Reading a Minibinder Interface, One Substitution at a Time

The starting design is a 63-residue minibinder built from three helices. Its target is a DJ-1/PfpI domain-containing protein from an unclassified Candidatus Micrarchaeota archaeon, and the sequence shown may be one domain of it.

Target sequence: MAGVAGMKKVLFVIAPTDYQDIELAEPMAKIAKAGCEIVVASTRAGTARGVFGGSVQAQALPKSSEGFDAVVFIGGGGVEEHLLYCNASVLALTKDFASKGKLVAAICIGPRILAKAGVVQGKRVAAFPDEETIEMLRSAGANYTGAPVERDGRIITADGPSSARAFGRAISEAI
Starting design: QLSKEEYKKKMVQFIKDFKDALEELSDKTDLSSSEIFKKVSEEFKEKYKDDPDLFKKLIKGLQ

Folding the sequences together gives this model.
Amino acid sequence: MAGVAGMKKVLFVIAPTDYQDIELAEPMAKIAKAGCEIVVASTRAGTARGVFGGSVQAQALPKSSEGFDAVVFIGGGGVEEHLLYCNASVLALTKDFASKGKLVAAICIGPRILAKAGVVQGKRVAAFPDEETIEMLRSAGANYTGAPVERDGRIITADGPSSARAFGRAISEAI
Amino acid sequence: QLSKEEYKKKMVQFIKDFKDALEELSDKTDLSSSEIFKKVSEEFKEKYKDDPDLFKKLIKGLQ
Repeated sequence: MAGVAGMKKVLFVIAPTDYQDIELAEPMAKIAKAGCEIVVASTRAGTARGVFGGSVQAQALPKSSEGFDAVVFIGGGGVEEHLLYCNASVLALTKDFASKGKLVAAICIGPRILAKAGVVQGKRVAAFPDEETIEMLRSAGANYTGAPVERDGRIITADGPSSARAFGRAISEAI
Repeated sequence: QLSKEEYKKKMVQFIKDFKDALEELSDKTDLSSSEIFKKVSEEFKEKYKDDPDLFKKLIKGLQ
């Protein structure tokens, strides 16, 4: 198997508490099976805790997209609790991936980050169907479709844990 | 109308019940975690059919 020259590196960004366990686990498994290197980061380094009681070691956010081929923003109530979509470092990182044409993915309420970063104007997007998330996306000029998964160019979005496997598949196919 | 404290208690119990259902179905099948979440969500939607606004709030807490 010739994977060395094609090795991809994928950054997963989670909240430090209440990240969605299934939304992390399903795409991680797909991407690891595809031979990609995975880094998990958060707004605080250390042990992150999932809404269903899982844990994972997270590093601090990287300063840029350098060395990564994709970023994947995981949902969970922690995205709102920790206001990840208002965090300057998170938004700057998102803009850097997008400006360099790299893959940007988000699931559930994670698309709020993409909206606030201004990287979804004119794009078809999926997301968790609460009114606040839909309004953020529409205010950012996105076309919220209500589909379980959307892929529009280098933007991949999904609506929640029930779609996490399909989300992971879409990422692995696009990367 | 539920107080914040009553809602928090219901959310804690909902997470426990939902997690138990996920584990039970996972032990019985080879379905993916996404598929299991979807099936359990439909079961709980039926369980809460008399208060769909509460279900909507509780299921949002699992996103």

How does it sit? All three helices contribute, and the target's F52 is the hub. The binder's F18, K19 and L22 on helix 1, F37 on helix 2 and L62 on helix 3 all lie against it, and K19's side chain also hydrogen-bonds to F52's backbone. Where helix 2 begins, S33 and S34 meet the target's E26 through backbone hydrogen bonds, while S34's side chain bonds to the backbone of P161, A164 and R165. Near the far end of the binder, K60 forms a salt bridge with the target's D130, and Q63 sits by G76, C108, I109 and F128.

Every structure here is a computed model and every outcome a prediction drawn from how that modelled interface scores; nothing has been measured. Each question puts one substitution into the current lead. A mutant that scores above the lead replaces it; otherwise the lead stays as it is.

1. Q: L62 is on helix 3, with its side chain against the target's F52 and its backbone hydrogen-bonded to Q20. What does L62->V do?
A: The mutant scores above the starting design and becomes the current lead. V62 keeps both contacts, while neighboring K60 no longer touches the target's D130. The smaller side chain may simply suit the space beside F52 better, though the contacts alone don't explain the gain.

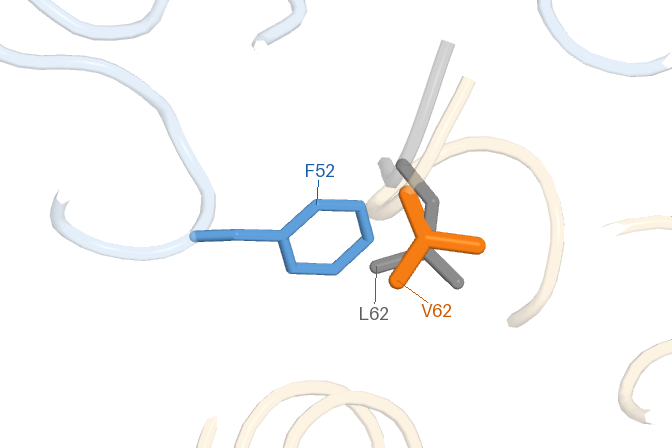
Close-up of L62->V beside the target's F52, with the old side chain in gray, the new one in orange and the target in blue. Here and below, any dashes link polar atoms that lie close in one sampled model; the text goes by what most predictions agree on, which may be fewer bonds.

2. Q: K60, also on helix 3, now rests against the target's F128. What happens with K60->Q, which removes the positive charge but keeps a long, polar side chain?
A: The mutant comes out level with the current lead, so K60 stays. Q60 still touches F128. The likely reading is that a long, flexible side chain is enough here, with or without the charge.

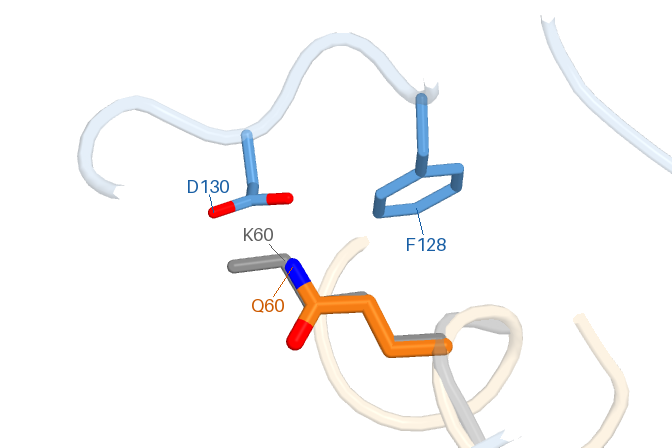
Close-up of K60->Q with the target's F128 and D130.

3. Q: S34 sits near the start of helix 2. Its backbone hydrogen-bonds to the target's E26, and its side chain bonds to the backbone of P161, A164 and R165 and touches S162. What does S34->P do?
A: The mutant scores below the current lead, and S34 stays. P34 touches only E26 and S162, with every hydrogen bond gone. Next door, S33 loses its contacts with E26, and K38 leaves S162. Proline has no hydroxyl to stand in for serine's, which probably accounts for part of the loss.

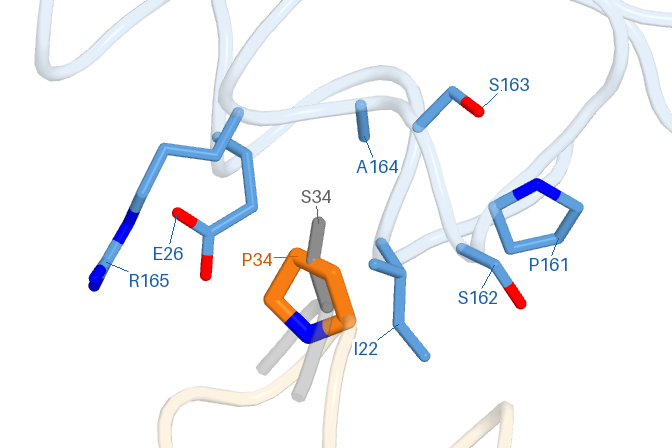
Close-up of S34->P with the target's I22, E26, P161, S162, S163, A164 and R165.

4. Q: L22 is on helix 1, its side chain against the target's F52. What does L22->M do?
A: This mutant comes out ahead in the prediction, so M22 joins V62 in the current lead. M22 touches the same F52. Methionine is also hydrophobic but unbranched and more flexible, so it may settle more easily against the ring; the contacts themselves show no difference.

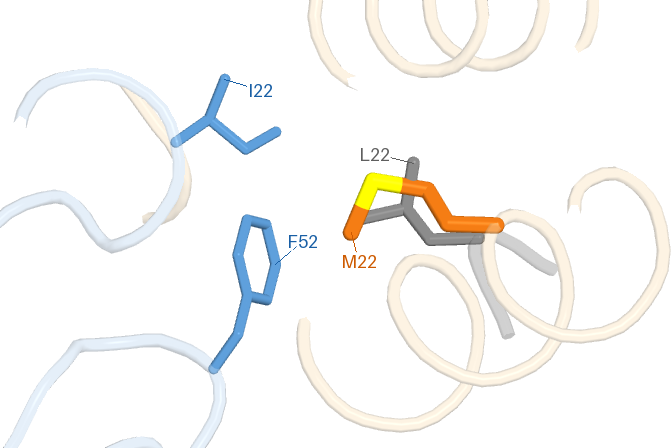
Close-up of L22->M with the target's I22 and F52.

5. Q: Q63 is the last residue of the binder, in the loop after helix 3, and in the current lead it touches the target's F128. What does Q63->N do, shortening the side chain but keeping its amide?
A: The mutant scores above the current lead and takes its place, which now carries V62, M22 and N63. N63 touches F128 and also the target's P161. The shorter amide may fit this corner more closely.

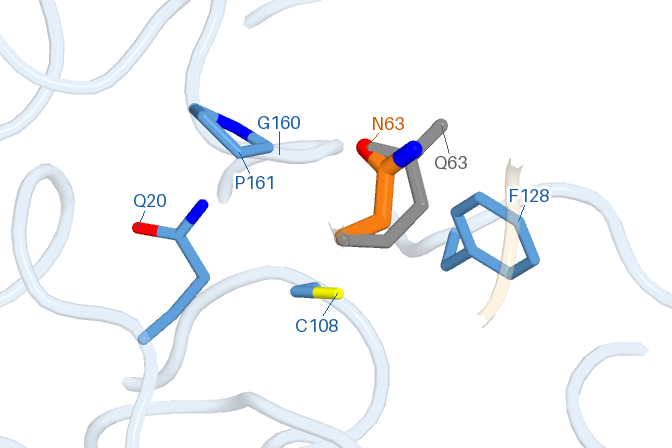
Close-up of Q63->N with the target's Q20, C108, F128, G160 and P161.

6. Q: In the new lead, K60 lies against the target's F128 and forms a salt bridge with D130, with the like-charged R112 close by. What does K60->H do?
A: The mutant falls far below the current lead, and K60 stays. H60 touches C108, F128, G160 and P161, but the whole binder shifts. K19 loses its hydrogen bond to F52's backbone, and M22 leaves F52. Since glutamine holds level here, the missing charge is a poor explanation; the bulkier, stiffer ring is a likelier one.

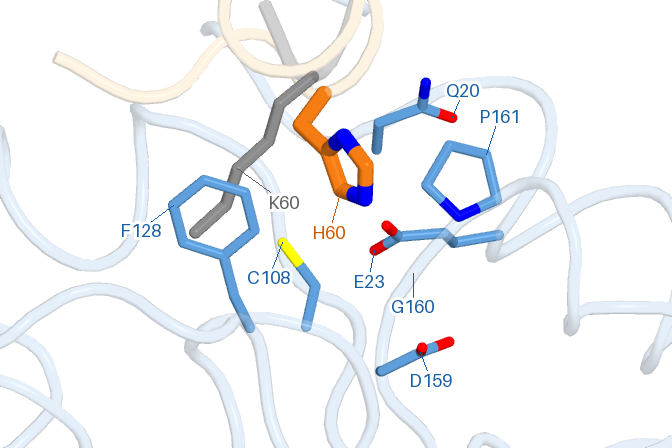
Close-up of K60->H, the old binder laid onto the new pose, with the target's Q20, E23, C108, F128, D159, G160 and P161.

7. Q: F37, on helix 2, is buried among the target's I22, F52, P161 and S162. What does F37->Y do, adding one hydroxyl to the ring?
A: The mutant comes out behind in the prediction, and F37 stays. Y37 touches the same four residues, while the binder's I15 loses its contact with F52. The added polar group probably sits poorly in a largely hydrophobic spot.

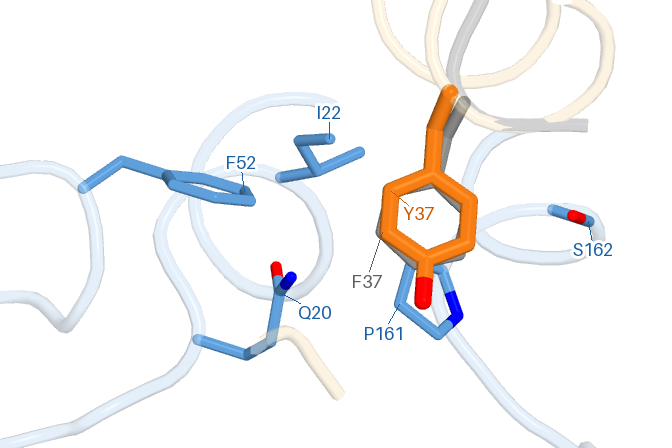
Close-up of F37->Y with the target's Q20, I22, F52, P161 and S162.

8. Q: S32, in the loop before helix 2, touches the target's R165. What does S32->D do, placing a negative charge there?
A: The mutant scores level with the current lead, so S32 stays. D32 does form a salt bridge with R165, but it also comes close to the target's E26, which is negative too, and S34 loses its backbone hydrogen bond to E26. The gain and the costs may roughly cancel.

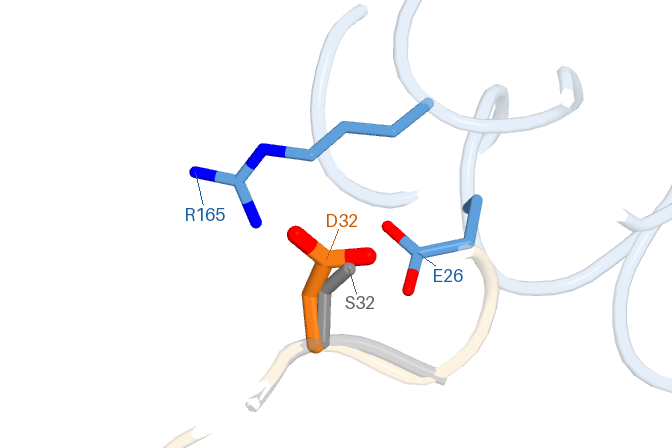
Close-up of S32->D with the target's E26 and R165.

9. Q: S33, at the start of helix 2, touches the target's I22 and E26, and its backbone hydrogen-bonds to E26. What does S33->A do, removing the hydroxyl?
A: No real change: the mutant matches the current lead, and S33 stays. A33 keeps every one of these contacts. The hydroxyl seems to contribute little, which fits a hydrogen bond made by the backbone.

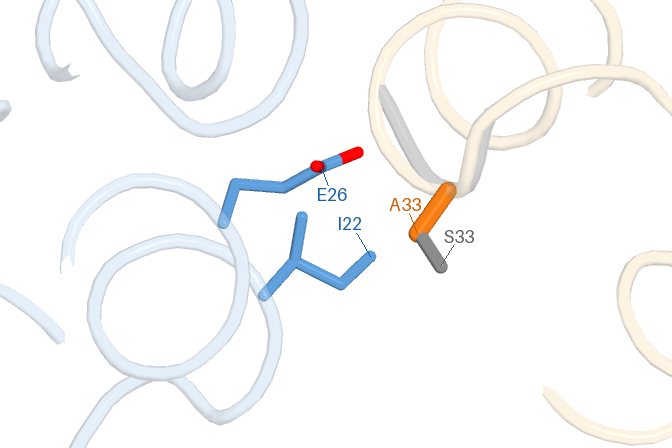
Close-up of S33->A with the target's I22 and E26.

10. Q: E24, on helix 1, has no steady contact with the target. What does E24->K do, reversing its charge?
A: The mutant ties with the current lead, and E24 stays. K24 has no steady contact either, so the swap probably happens too far from the interface to matter.

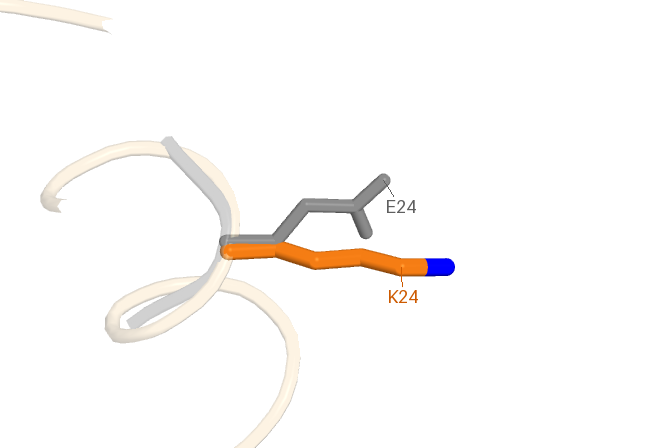
Close-up of E24->K, with no target residue close enough to be drawn.

11. Q: V12, further back on helix 1, also lacks a steady contact with the target. What does V12->I do, adding a little hydrophobic bulk?
A: Again the prediction hardly moves, and V12 stays. I12 finds no steady contact, so the extra bulk likely gives the target nothing to hold.

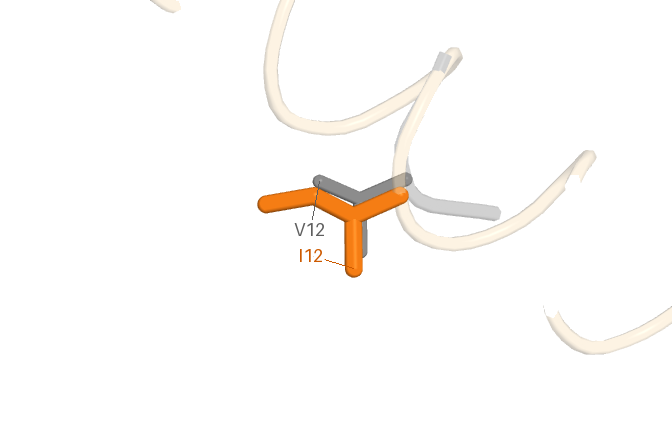
Close-up of V12->I, with no target residue close enough to be drawn.

12. Q: D27, toward the end of helix 1, has no steady contact with the target. What does D27->E do, lengthening the side chain and keeping the charge?
A: The mutant is on a par with the current lead, and D27 stays. E27 makes no steady contact, so the added length apparently doesn't bring it into play.

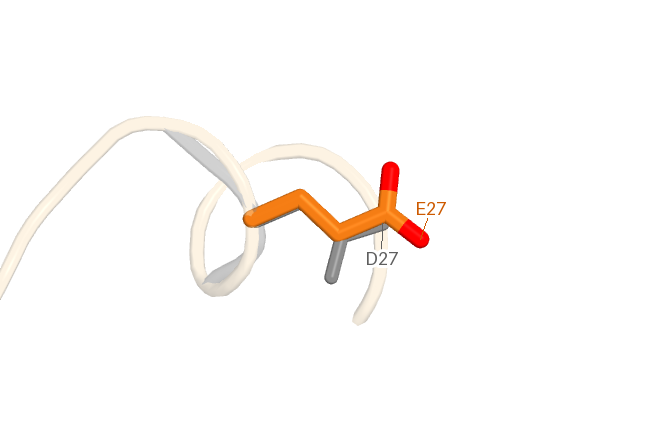
Close-up of D27->E, with no target residue close enough to be drawn.

13. Q: Back to F37, among the target's I22, F52, P161 and S162. What does F37->L do, keeping the side chain hydrophobic but removing the ring?
A: The mutant scores far below the current lead, and F37 stays. L37 still touches all four residues, and M22 gains the target's I22, but S33 no longer rests against E26 and S34 loses its hydrogen bond to A164's backbone. Leucine probably fills the pocket less well than the flat aromatic ring.

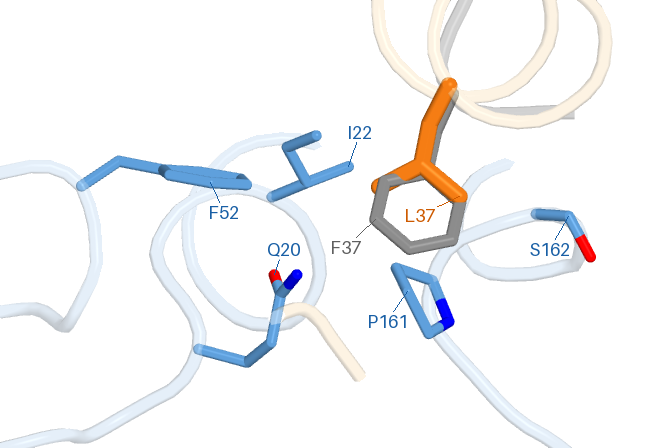
Close-up of F37->L with the target's Q20, I22, F52, P161 and S162.

14. Q: What does F37->V do at this same position, with a side chain smaller still?
A: It too lands far behind in the prediction, and F37 stays. V37 touches I22, P161 and S162 but no longer reaches F52. Lost size and the lost ring are the likely causes.

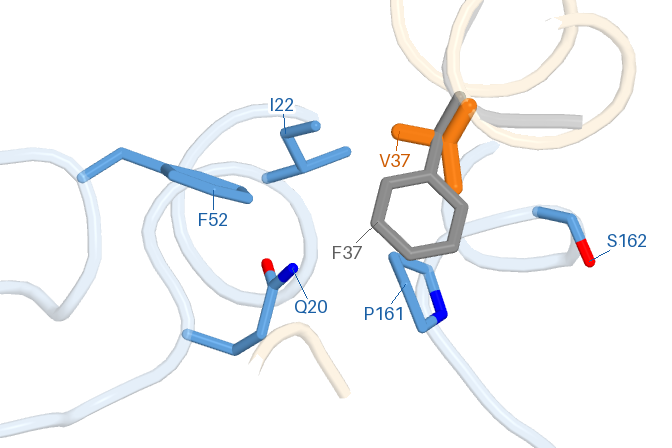
Close-up of F37->V with the target's Q20, I22, F52, P161 and S162.

15. Q: K38, on helix 2, lies against the target's S162. What does K38->Q do, trading a charged side chain for a neutral polar one?
A: The mutant draws level with the current lead, and K38 stays. Q38 keeps the contact and adds a hydrogen bond to S162. One such bond at this spot may simply be worth little.

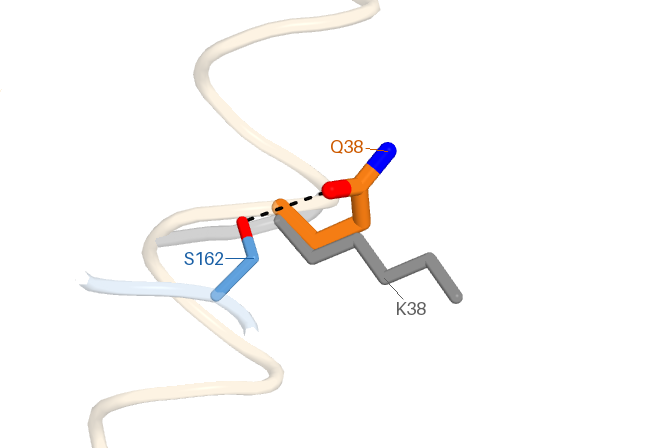
Close-up of K38->Q with the target's S162.

16. Q: N63, at the end of the binder, touches the target's F128 and P161. What does N63->V do, replacing the amide with a hydrophobic side chain?
A: The mutant scores below the current lead, and N63 stays. V63 actually gains contacts, touching C108 as well as F128 and P161 and pairing backbone to backbone with G77, while I15 loses F52. The contacts don't explain the drop well; losing the polar amide may be part of it.

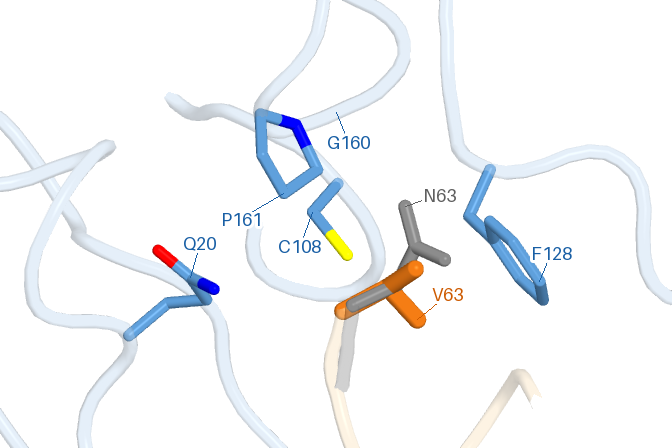
Close-up of N63->V with the target's Q20, C108, F128, G160 and P161.

17. Q: S33 touches the target's I22 and E26, with a backbone hydrogen bond to E26. What does S33->D do, bringing in a negative charge?
A: The mutant equals the current lead, and S33 stays. D33 keeps the backbone hydrogen bond and the contact with I22, though its charge now sits near that of E26; M22 also gains I22. As with alanine, the side chain seems to matter less than the backbone here.

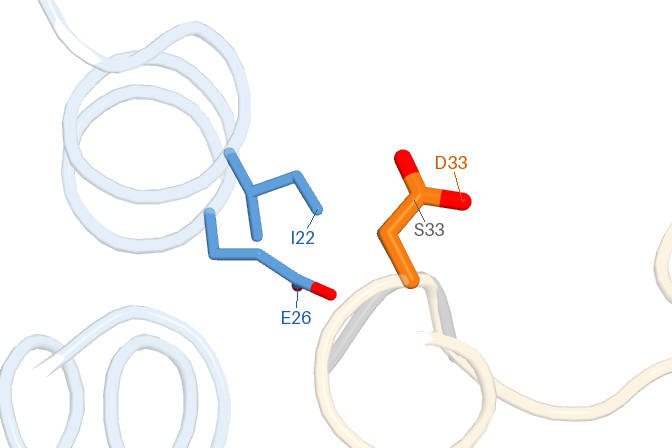
Close-up of S33->D with the target's I22 and E26.

18. Q: K19, on helix 1, lies along the target's F52, and its side chain hydrogen-bonds to F52's backbone. What does K19->W do?
A: The mutant scores far below the current lead, and K19 stays. The binder takes up a different pose, in which W19 touches F128, G160 and P161 instead. Tryptophan is probably too bulky to take lysine's place beside F52.

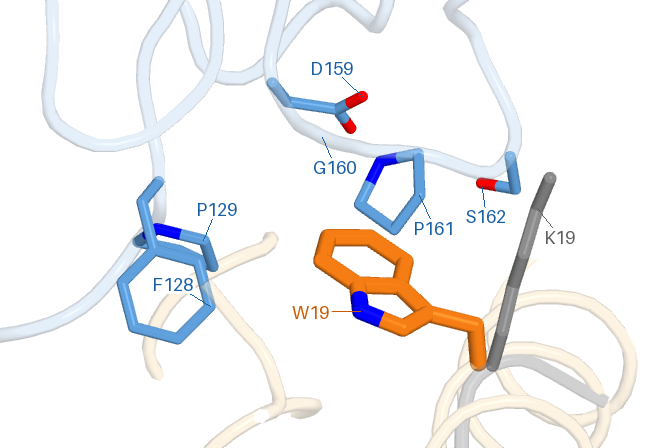
Close-up of K19->W, the old binder laid onto the new pose, with the target's F128, P129, D159, G160, P161 and S162.

19. Q: K60 again touches the target's F128 and pairs with D130, near R112. What does K60->W do?
A: The mutant comes out far behind in the prediction, and K60 stays. W60 touches G77, E80, I109 and F128, but the binder shifts: V62 loses both Q20 and F52, and N63 leaves F128. As with histidine, a bulky ring at this position seems to push the neighboring contacts out of place.

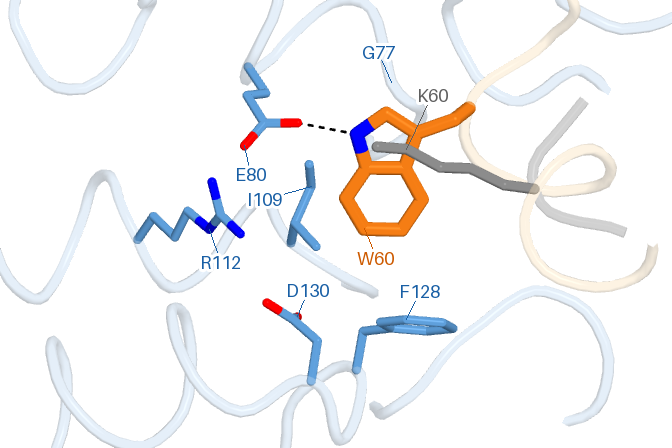
Close-up of K60->W, the old binder laid onto the new pose, with the target's G77, E80, I109, R112, F128 and D130.

The best design overall is the current lead after the last mutant: the starting sequence with L62->V, L22->M and Q63->N. It scores far above the starting design in the prediction.

Final design: QLSKEEYKKKMVQFIKDFKDAMEELSDKTDLSSSEIFKKVSEEFKEKYKDDPDLFKKLIKGVN

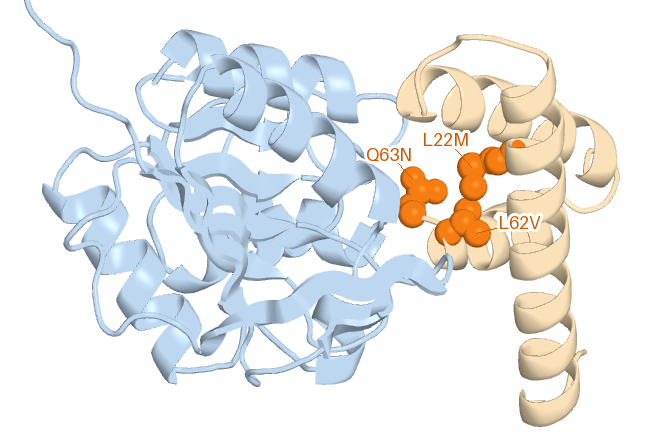
The whole final complex, with the target in pale blue, the binder in pale orange and the side chains that differ from the start as orange spheres.

What does this target want from a binder? The predictions favor a hydrophobic surface gathered around the target's F52. Position 37 is the most demanding: it calls for phenylalanine, since tyrosine scores lower and leucine and valine much lower. Positions 22 and 62 also want hydrophobic side chains, with methionine ahead of leucine at 22 and valine ahead of leucine at 62, though the contacts don't show why.

At position 34, serine is favored over proline, which loses its hydrogen bonds to the target. At position 33, serine, alanine and aspartate score alike, and the backbone hydrogen bond to E26 survives in all three. Position 19 favors lysine over tryptophan. Position 60 accepts lysine or glutamine, both long and flexible, but not the rings of histidine or tryptophan. At position 63 a short amide does best, with asparagine ahead of both glutamine and valine.

Extra polar contacts are no guarantee: a new salt bridge at position 32 and a new hydrogen bond at 38 leave the prediction level. Changes at 12, 24 and 27, away from the target, do no more. The things to avoid are bulky rings at 19 and 60, proline at 34, and anything but phenylalanine at 37 among the residues tried.